# Reshaping a minibinder against a Bacillota methyltransferase

The starting design was an 89-residue helical minibinder modelled against a class I SAM-dependent methyltransferase from Bacillota.

Target sequence: MNTEVIEKIVGCMASNNEMSDIQRIQTKHRIQLAKYWKIEEGKKILEVGCGQGDTTAVLAHFVGEKGMVHGIDIGSPSYGSPISLGDSAEFLKKSKLGKQIKIDFDTDLLSPHVDFPENSFDYIVLSHCSWYLKSHDELTAVLKKVKKWGKRLLFAEWDTQITEMEQYPHLLSILIQVQYEAYKMESDSNVRTLFTSKDFREIVKSAGWKILKETTIHSPDLQDGTWEVNKVLTDLNDELHELHHMPIKIRNLIQSEVKMLEETIKSKIIKPLSVYAFIAE

Starting binder sequence: DQLMSFVAYFFYKHGRNPEDADRRQRRILEKLLREARRERRRDPDVFLTEAEIALLRRMLRNGVPLSAVLRLILRFARENRRRRRRRRR

Folding the sequences together gives this model.
């Protein structure tokens, strides 16, 4: 366990002392991904979907002062509360990792105005960001576009194939969310489109990448399963009330799935889904 | 706890657009604070006192920015965790 490394990285992130245990657990998972991907010192990385920079900080630690991590996100720097994406990024840029970090918000990677020199990055990283996309076609377009810019694709996302029943509530909460999200014309939800590992393999190949290694990573201490379950239980009524064009049969299905979710969690600890990760060229 | 999951979601999952999300999120937070007050006597971890909950609800009703309310919840949770540790020695 790399407790010293975790503390060094977490110290560079905008955080609150009450959230330090969560941030350490989340950072431990990100370090596990970086080690699996074999992030080497001195490398140049494009991170797609960087958010507030938590993965960016971990990548920056591993590439070191001679490397560079360029994070981009379509979100506005004013997005997020209580700490905005922009404020989190500024805190990170002012830290000792800031020398090797660049972050650009309001950056739609698919816009023709966004372009990078061919082969200018050693690694392209997509970490836990694909479910934000609006479709399978959008992921394909993203992966085709970044192929020009980088030599190696490093990828991670929740794996829908559960290995324990305690993971089922997390999966069910995601299924509920993507079902009602399908009726939204516009959305900034963290969960819009579900991909299975089989979907990823097909999309990655069709976008011109060859998977060299893949794995399933288990990070059972991550809080995300509980967060997604609670989000559904607290938000559902408001979400459904805003979707006036949803067929009644679908609405009833979703409501039944919430009843299933409520029953399932009565007797069980909630564990997060496993993580599917790969390296491609 | 649903309240702390709500707060953590903002920190780690970057909630909704501030305009629309703020209105919805204020409603949800008020509900969670009411539930936290009711649950104190049954089971909830005592990370927020009854006085703290009352203050937070008053701040929400008076239109205090959501970011300020969420930051204060985190501060109260930290202080109460320290008090709980002292009681356990």

Structures and binding changes alike are a computational model's predictions, not experimental observations.

The binder's first helix laid Y9, F11 and Y12 across a surface formed by target M19, I22, P82, I83 and W227. The following loop reached target Q52, Y79 and D224. Arginines on the second helix paired with target D238, E239 and E242, while the fourth helix covered target P82 and N16 to M19. Each variant was built on the running best and compared with it.

## The aromatic face of the first helix

The first variant combined F to I at position 10, F to N at position 11 and Y to G at position 12, and the modelled interaction got weaker. No reliable placement emerged. Binder F10 had rested against target S81, F11 against target M19, P82 and I83, and Y12 against target I22 and W227. Removing these rings probably stripped away much of the buried surface, and glycine may also have loosened the helix.

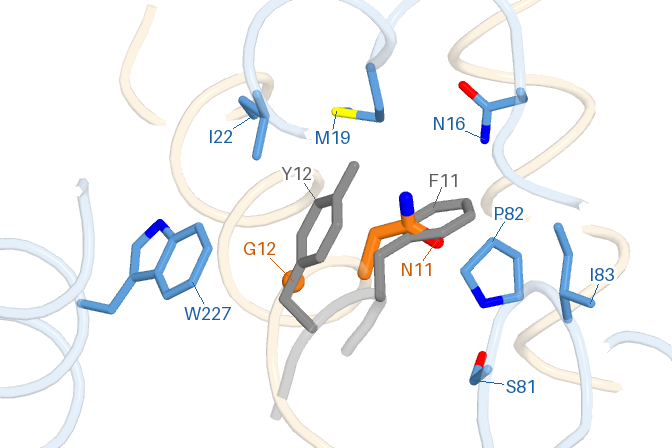
F11N and Y12G near target M19, I22, P82 and W227, with old side chains gray, new ones orange and target residues blue. Here and below, any dashes link polar atoms that lie close in one sampled model; the text follows the consensus of the predictions, so the two can differ.

With F to S at position 10, Y to W at position 12 and R to L at position 16, the modelled interface deteriorated. The binder's position became uncertain, leaving no new contacts to interpret. The original side chains had met target S81, W227 and D188, respectively, but which change mattered was unclear.

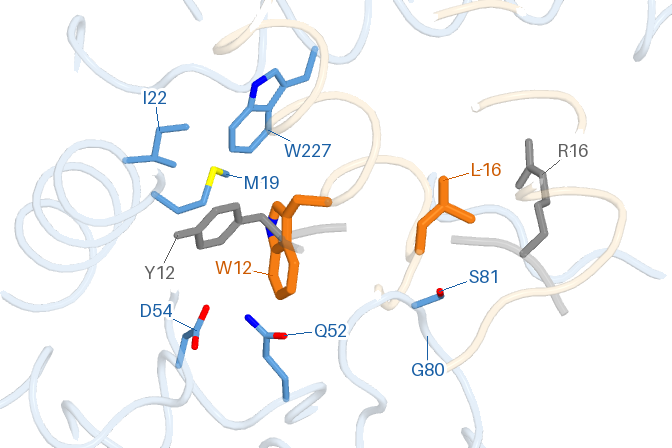
Y12W and R16L, laid onto the earlier design's pose, near target M19, I22, Q52 and W227.

Y to D at position 9, F to S at position 10 and Y to L at position 12 also weakened the modelled interaction. Again the binder had no dependable pose. Its Y9 and Y12 had both leaned on target W227, and a short acid and a leucine may have been poor replacements for those broad rings.

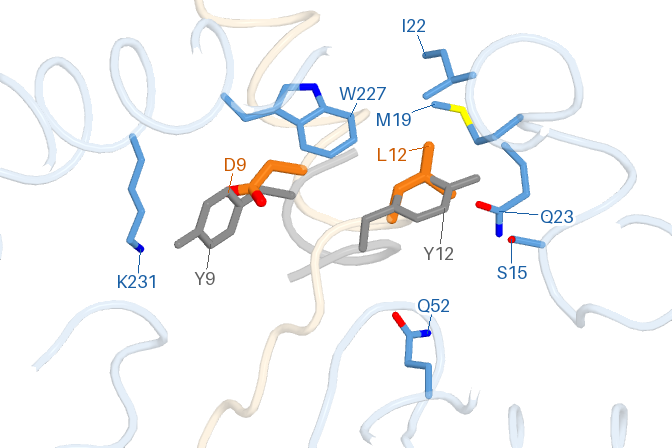
Y12L and Y9D near target M19, I22, W227 and K231.

A variant carrying A to Y at position 8, F to Y at position 11 and R to Y at position 78 made the modelled interaction much stronger. Binder A8 had touched only target W227, whereas Y8 also reached target M19 and I22, plausibly filling unused hydrophobic space. Binder Y11 kept the phenylalanine's nonpolar contacts and made a main-chain hydrogen bond with target S81. On the fourth helix, Y78 stayed against target E18. Their separate contributions were unresolved, and all three entered the running best.

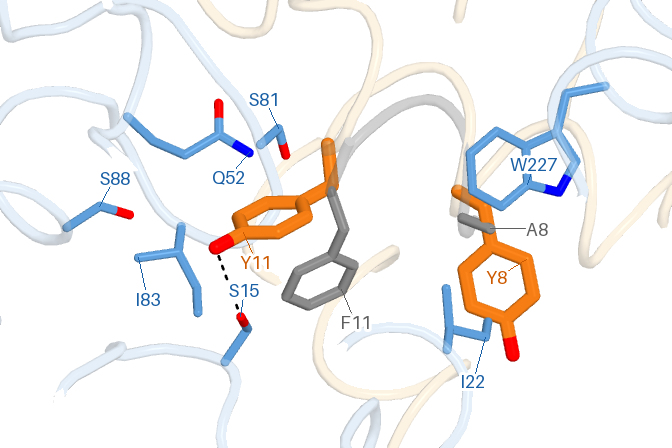
F11Y and A8Y near target I22, Q52, S81, I83 and W227.

The modelled interface deteriorated with Y to R at position 9 and Y to H at position 11. Binder R9 gained a salt bridge to target E228 but put its positive charge close to target K231. The smaller H11 lost the tyrosine's contacts with target Q52 and S81. Repulsion and a looser fit may have outweighed the new ion pair.

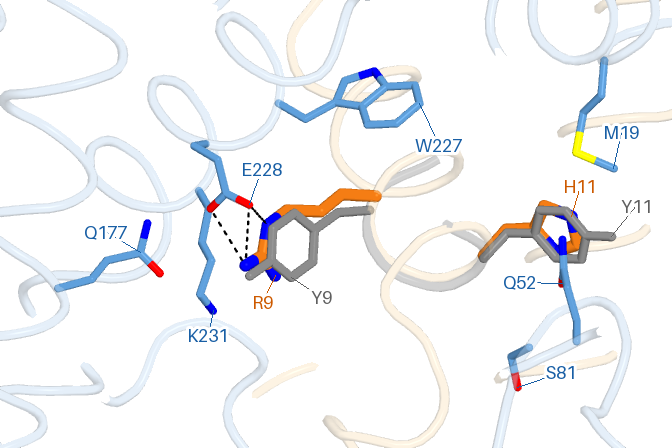
Y11H and Y9R near target Q52, S81, W227, E228 and K231.

## The loop and the flanking helices

R to Y at position 16, paired with L to H at position 74, left the modelled interaction much weaker. The complex could not be modelled with confidence. Binder R16 had lain beside target Y79 and D188, and L74 against target M19 and P82. Losing a positive charge near an acid, or putting a polar ring on a nonpolar patch, could each have been costly.

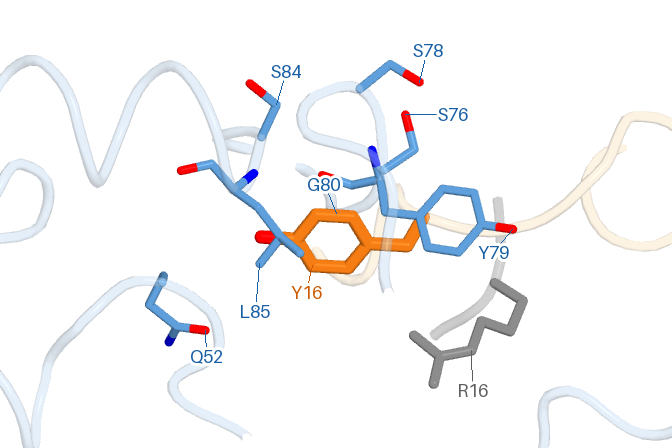
R16Y, laid onto the earlier design's pose, near target Q52, S78, Y79 and L85.

Next came D to E at position 20, R to Q at position 27 and S to E at position 67, and the modelled interface deteriorated. Binder position 20 made no lasting contact in either form, and E67 settled against target P82. Neutral Q27 gave up the arginine's salt bridge to target D238, a plausible source of the decline.

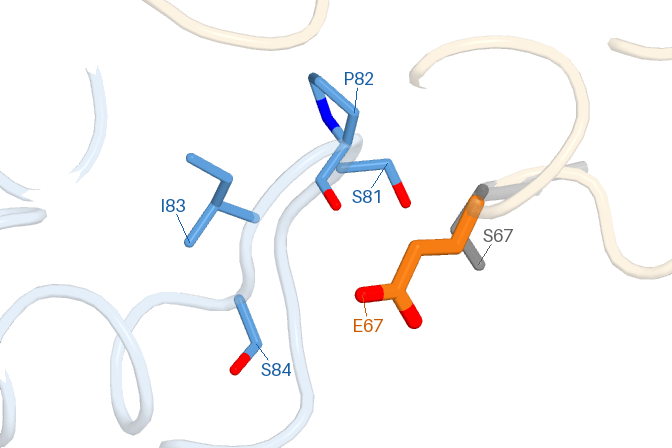
S67E near target S81, P82, I83 and S84.

The modelled interaction weakened sharply after Y to D at position 9 and L to I at position 74. No trustworthy pose remained. Aspartate removed the binder ring lying along target W227 and K231 and would have brought negative charge near target E228. Isoleucine, branched closer to the backbone than leucine, may have fitted less well between target M19 and P82.

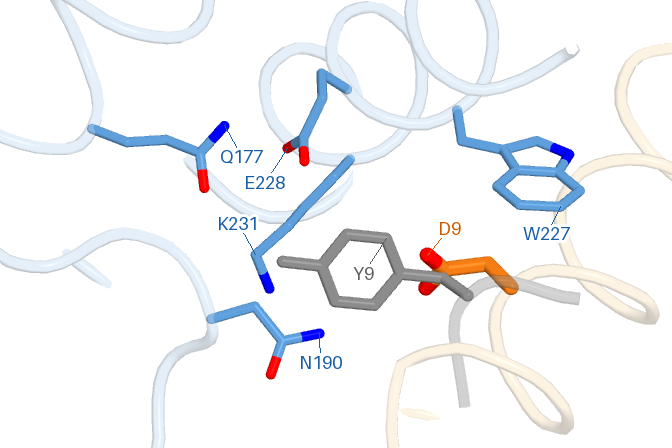
Y9D near target N190, W227, E228 and K231.

P to T at position 18 together with R to D at position 75 improved the modelled interface. The binder's loop lost the proline's contact with target S81, while D75 traded a salt bridge with target E18 for a hydrogen bond to target N16. Binder Y8 now hydrogen-bonded to target E18, and Y11 to the backbone of target A14. The benefit may have come from this wider rearrangement. Both substitutions joined the running best.

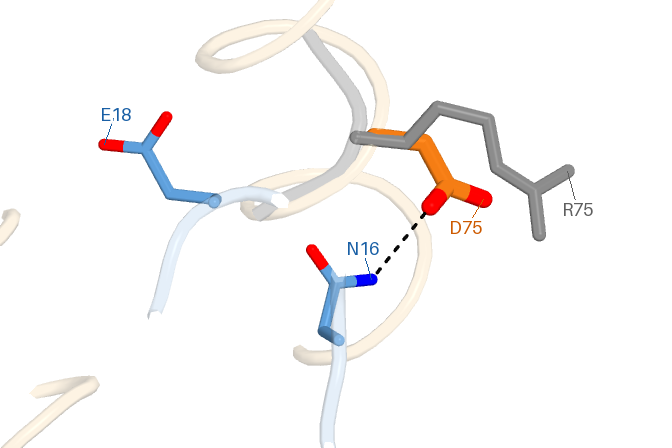
R75D near target N16 and E18.

## Around target W227 and M19

Combining Q to M at position 2, Y to F at position 9 and L to F at position 32 caused the modelled interface to deteriorate markedly. Binder M2 met target N230, and F32 stayed against target T234. Binder F9 kept the ring contacts but, without a hydroxyl, lost the hydrogen bonds to target N190 and E228. Binder I28 and K31 also lost contacts with target D235 and T234, so the cause may have extended beyond the hydroxyl.

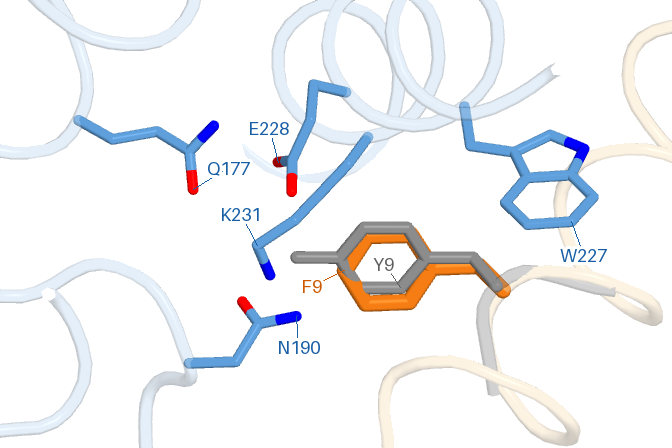
Y9F near target N190, W227, E228 and K231.

L to F at position 74 with R to F at position 81 gave a far weaker modelled interaction. Binder F74 still touched target M19 but lost the leucine's contacts with target N16, E18 and P82. Binder F81 exchanged a salt bridge to target E18 for contact with target M19. The hydrogen bonds from binder Y8 to target E18 and Y11 to target A14 also vanished, suggesting that the added bulk disturbed this corner.

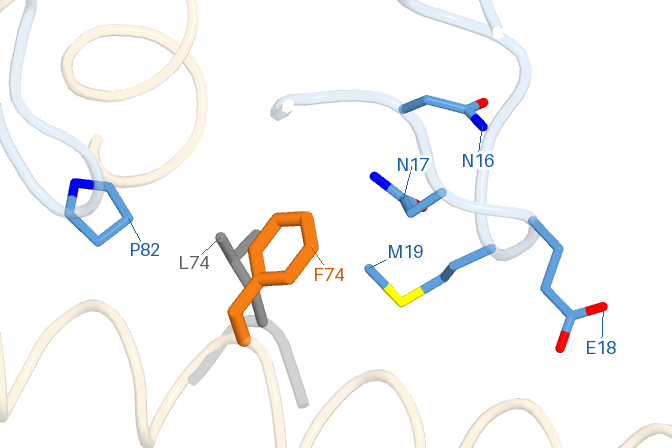
L74F near target N16, N17, E18, M19 and P82.

When Q to R at position 2 accompanied Y to L at position 8, the modelled interaction got weaker. Binder R2 reached target L233. Binder L8 still met target M19, I22 and W227 but could not hydrogen-bond to target E18, and D75 lost its bond to target N16. Tyrosine's mix of a broad ring and a polar tip seemed better suited to this spot.

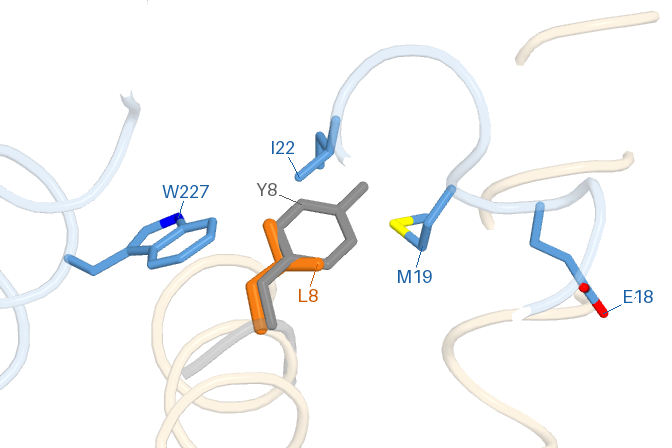
Y8L near target E18, M19, I22 and W227.

The modelled interface deteriorated greatly with Y to H at position 12 and K to L at position 13. Binder H12 retained target W227 but no longer reached target I22 or Q23. In the loop, L13 could not replace the lysine's salt bridge to target D224. New backbone hydrogen bonds to target Y79 and N190 apparently did not compensate.

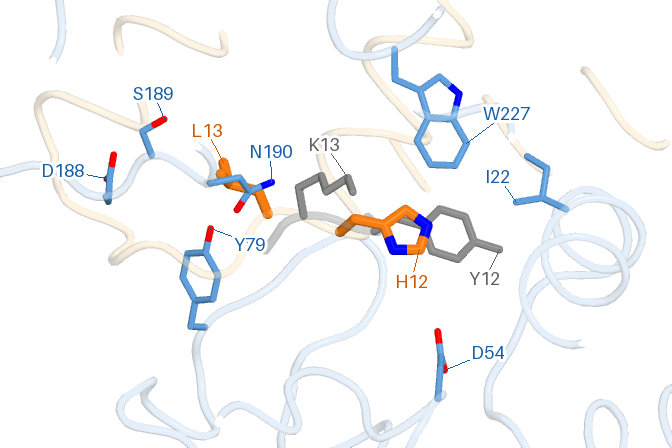
Y12H and K13L near target I22, Y79, N190 and W227.

## The polar rim and the helix-to-loop junction

S to A at position 5, I to V at position 28 and D to R at position 75 together weakened the modelled interaction. Binder A5 lacked the serine's hydrogen bond to target N230, and the shorter V28 only grazed target T234 and D235. Binder R75 regained its salt bridge to target E18 but lost the bond to target N16. Several small losses probably added up.

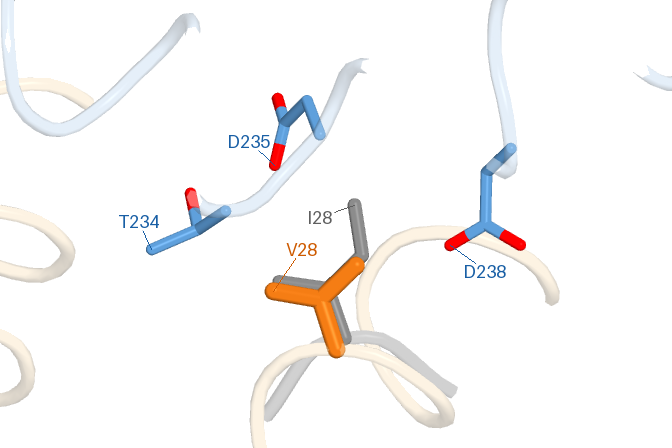
I28V near target T234, D235 and D238.

With S to D at position 5, F to S at position 10 and K to R at position 31, the modelled interaction got stronger. Binder D5 kept the hydrogen bond to target N230 and added contact with target W227. Binder S10 hydrogen-bonded to the backbone of target S81, where phenylalanine had only rested. Binder R31 kept its bond to the backbone of target T234 and added a salt bridge to target D238.

All three were carried into the running best, although binder Y9 lost its hydrogen bonds. Serine at position 10 was evidently acceptable here, so the earlier variants containing it may have suffered from their other substitutions.

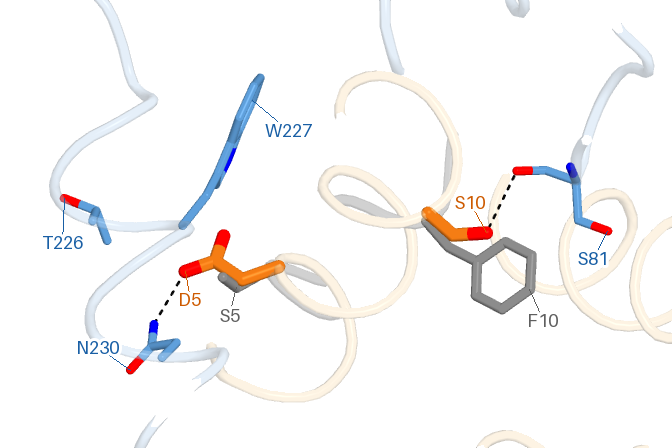
S5D and F10S near target S81, T226, W227 and N230.

Y to R at position 9, Y to W at position 12 and K to H at position 13 made the modelled interface deteriorate. Binder R9 paired with target D235, and W12 spread onto target M19 and Q26 and hydrogen-bonded to target D54. Binder H13 replaced the salt bridge to target D224 with hydrogen bonds, while S10 and Y11 lost their bonds to the backbones of target S81 and A14. The new contacts were apparently worth less than those surrendered.

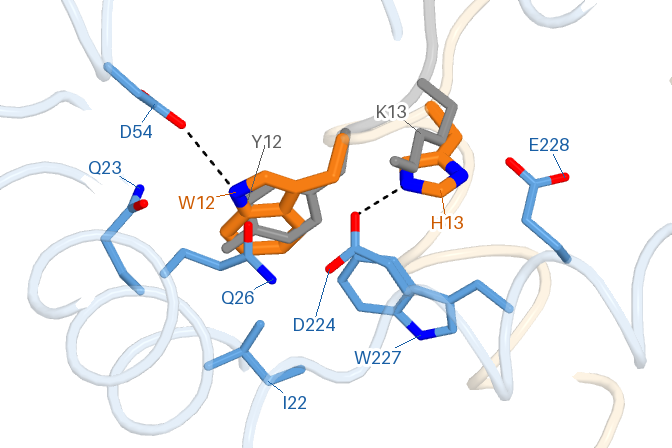
Y12W and K13H near target I22, Q23, D54, D224 and W227.

Y to W at position 12 with H to P at position 14 left the modelled interaction essentially unchanged. Binder W12 kept the tyrosine's partners and added target M19 and D54. Binder P14 retained a backbone hydrogen bond to target N190 but lost the histidine's contacts with target G51, Q52, Y79 and L85. Gain and loss may have cancelled, and neither substitution was kept.

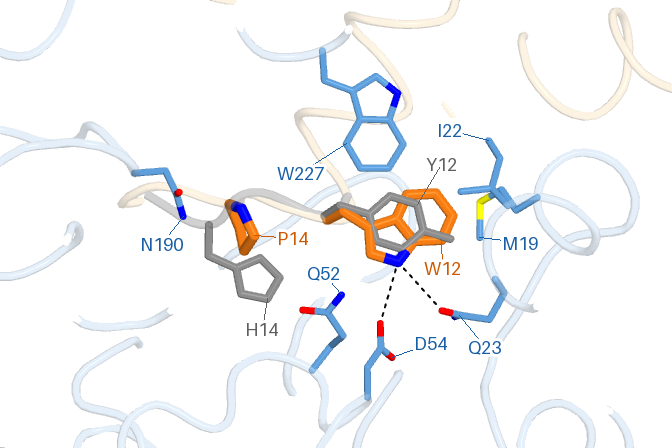
Y12W and H14P near target M19, Q23, Q52, D54 and N190.

## What the target favors

The best design overall carried D5, Y8, S10, Y11, T18, R31, D75 and Y78 in place of the starting residues. Its modelled interaction was far stronger than the starting design's, and its interface was predicted with confidence.

Final binder sequence: DQLMDFVYYSYYKHGRNTEDADRRQRRILERLLREARRERRRDPDVFLTEAEIALLRRMLRNGVPLSAVLRLILDFAYENRRRRRRRRR

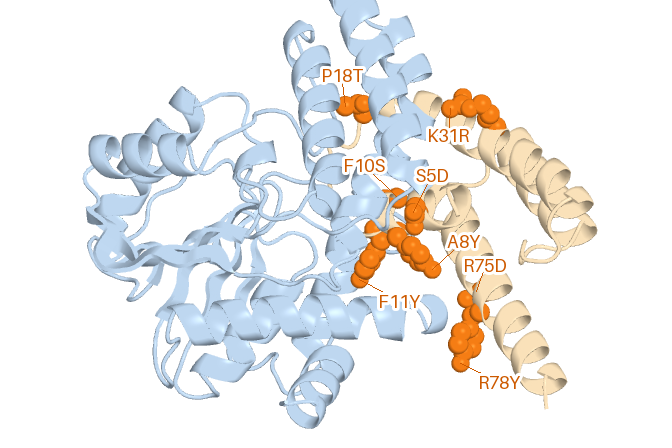
The whole final complex, with the target pale blue, the binder pale orange and side chains that differ from the start shown as orange spheres.

Because substitutions always came in groups, preferences at single positions remain inferences. The predictions favor tyrosines at binder positions 8, 9, 11 and 12, covering target M19, I22, P82, I83 and W227 while offering hydroxyls to the polar surroundings. Tryptophan at position 12 was tolerated in one combination. They also favor leucine at binder position 74, against target M19 and P82.

Around this core, the predictions favor short hydrogen-bonding side chains at binder positions 5, 10 and 75, facing target N230, S81 and N16. Positive charge suits binder position 13 opposite target D224, positions 24, 27 and 31 along the acidic helix bearing target D238, and position 81 beside target E18.

The predictions argue against shrinking the central tyrosines, placing a charge at binder position 9, changing the shape of binder L74, or giving up the salt bridges to target D224 and D238.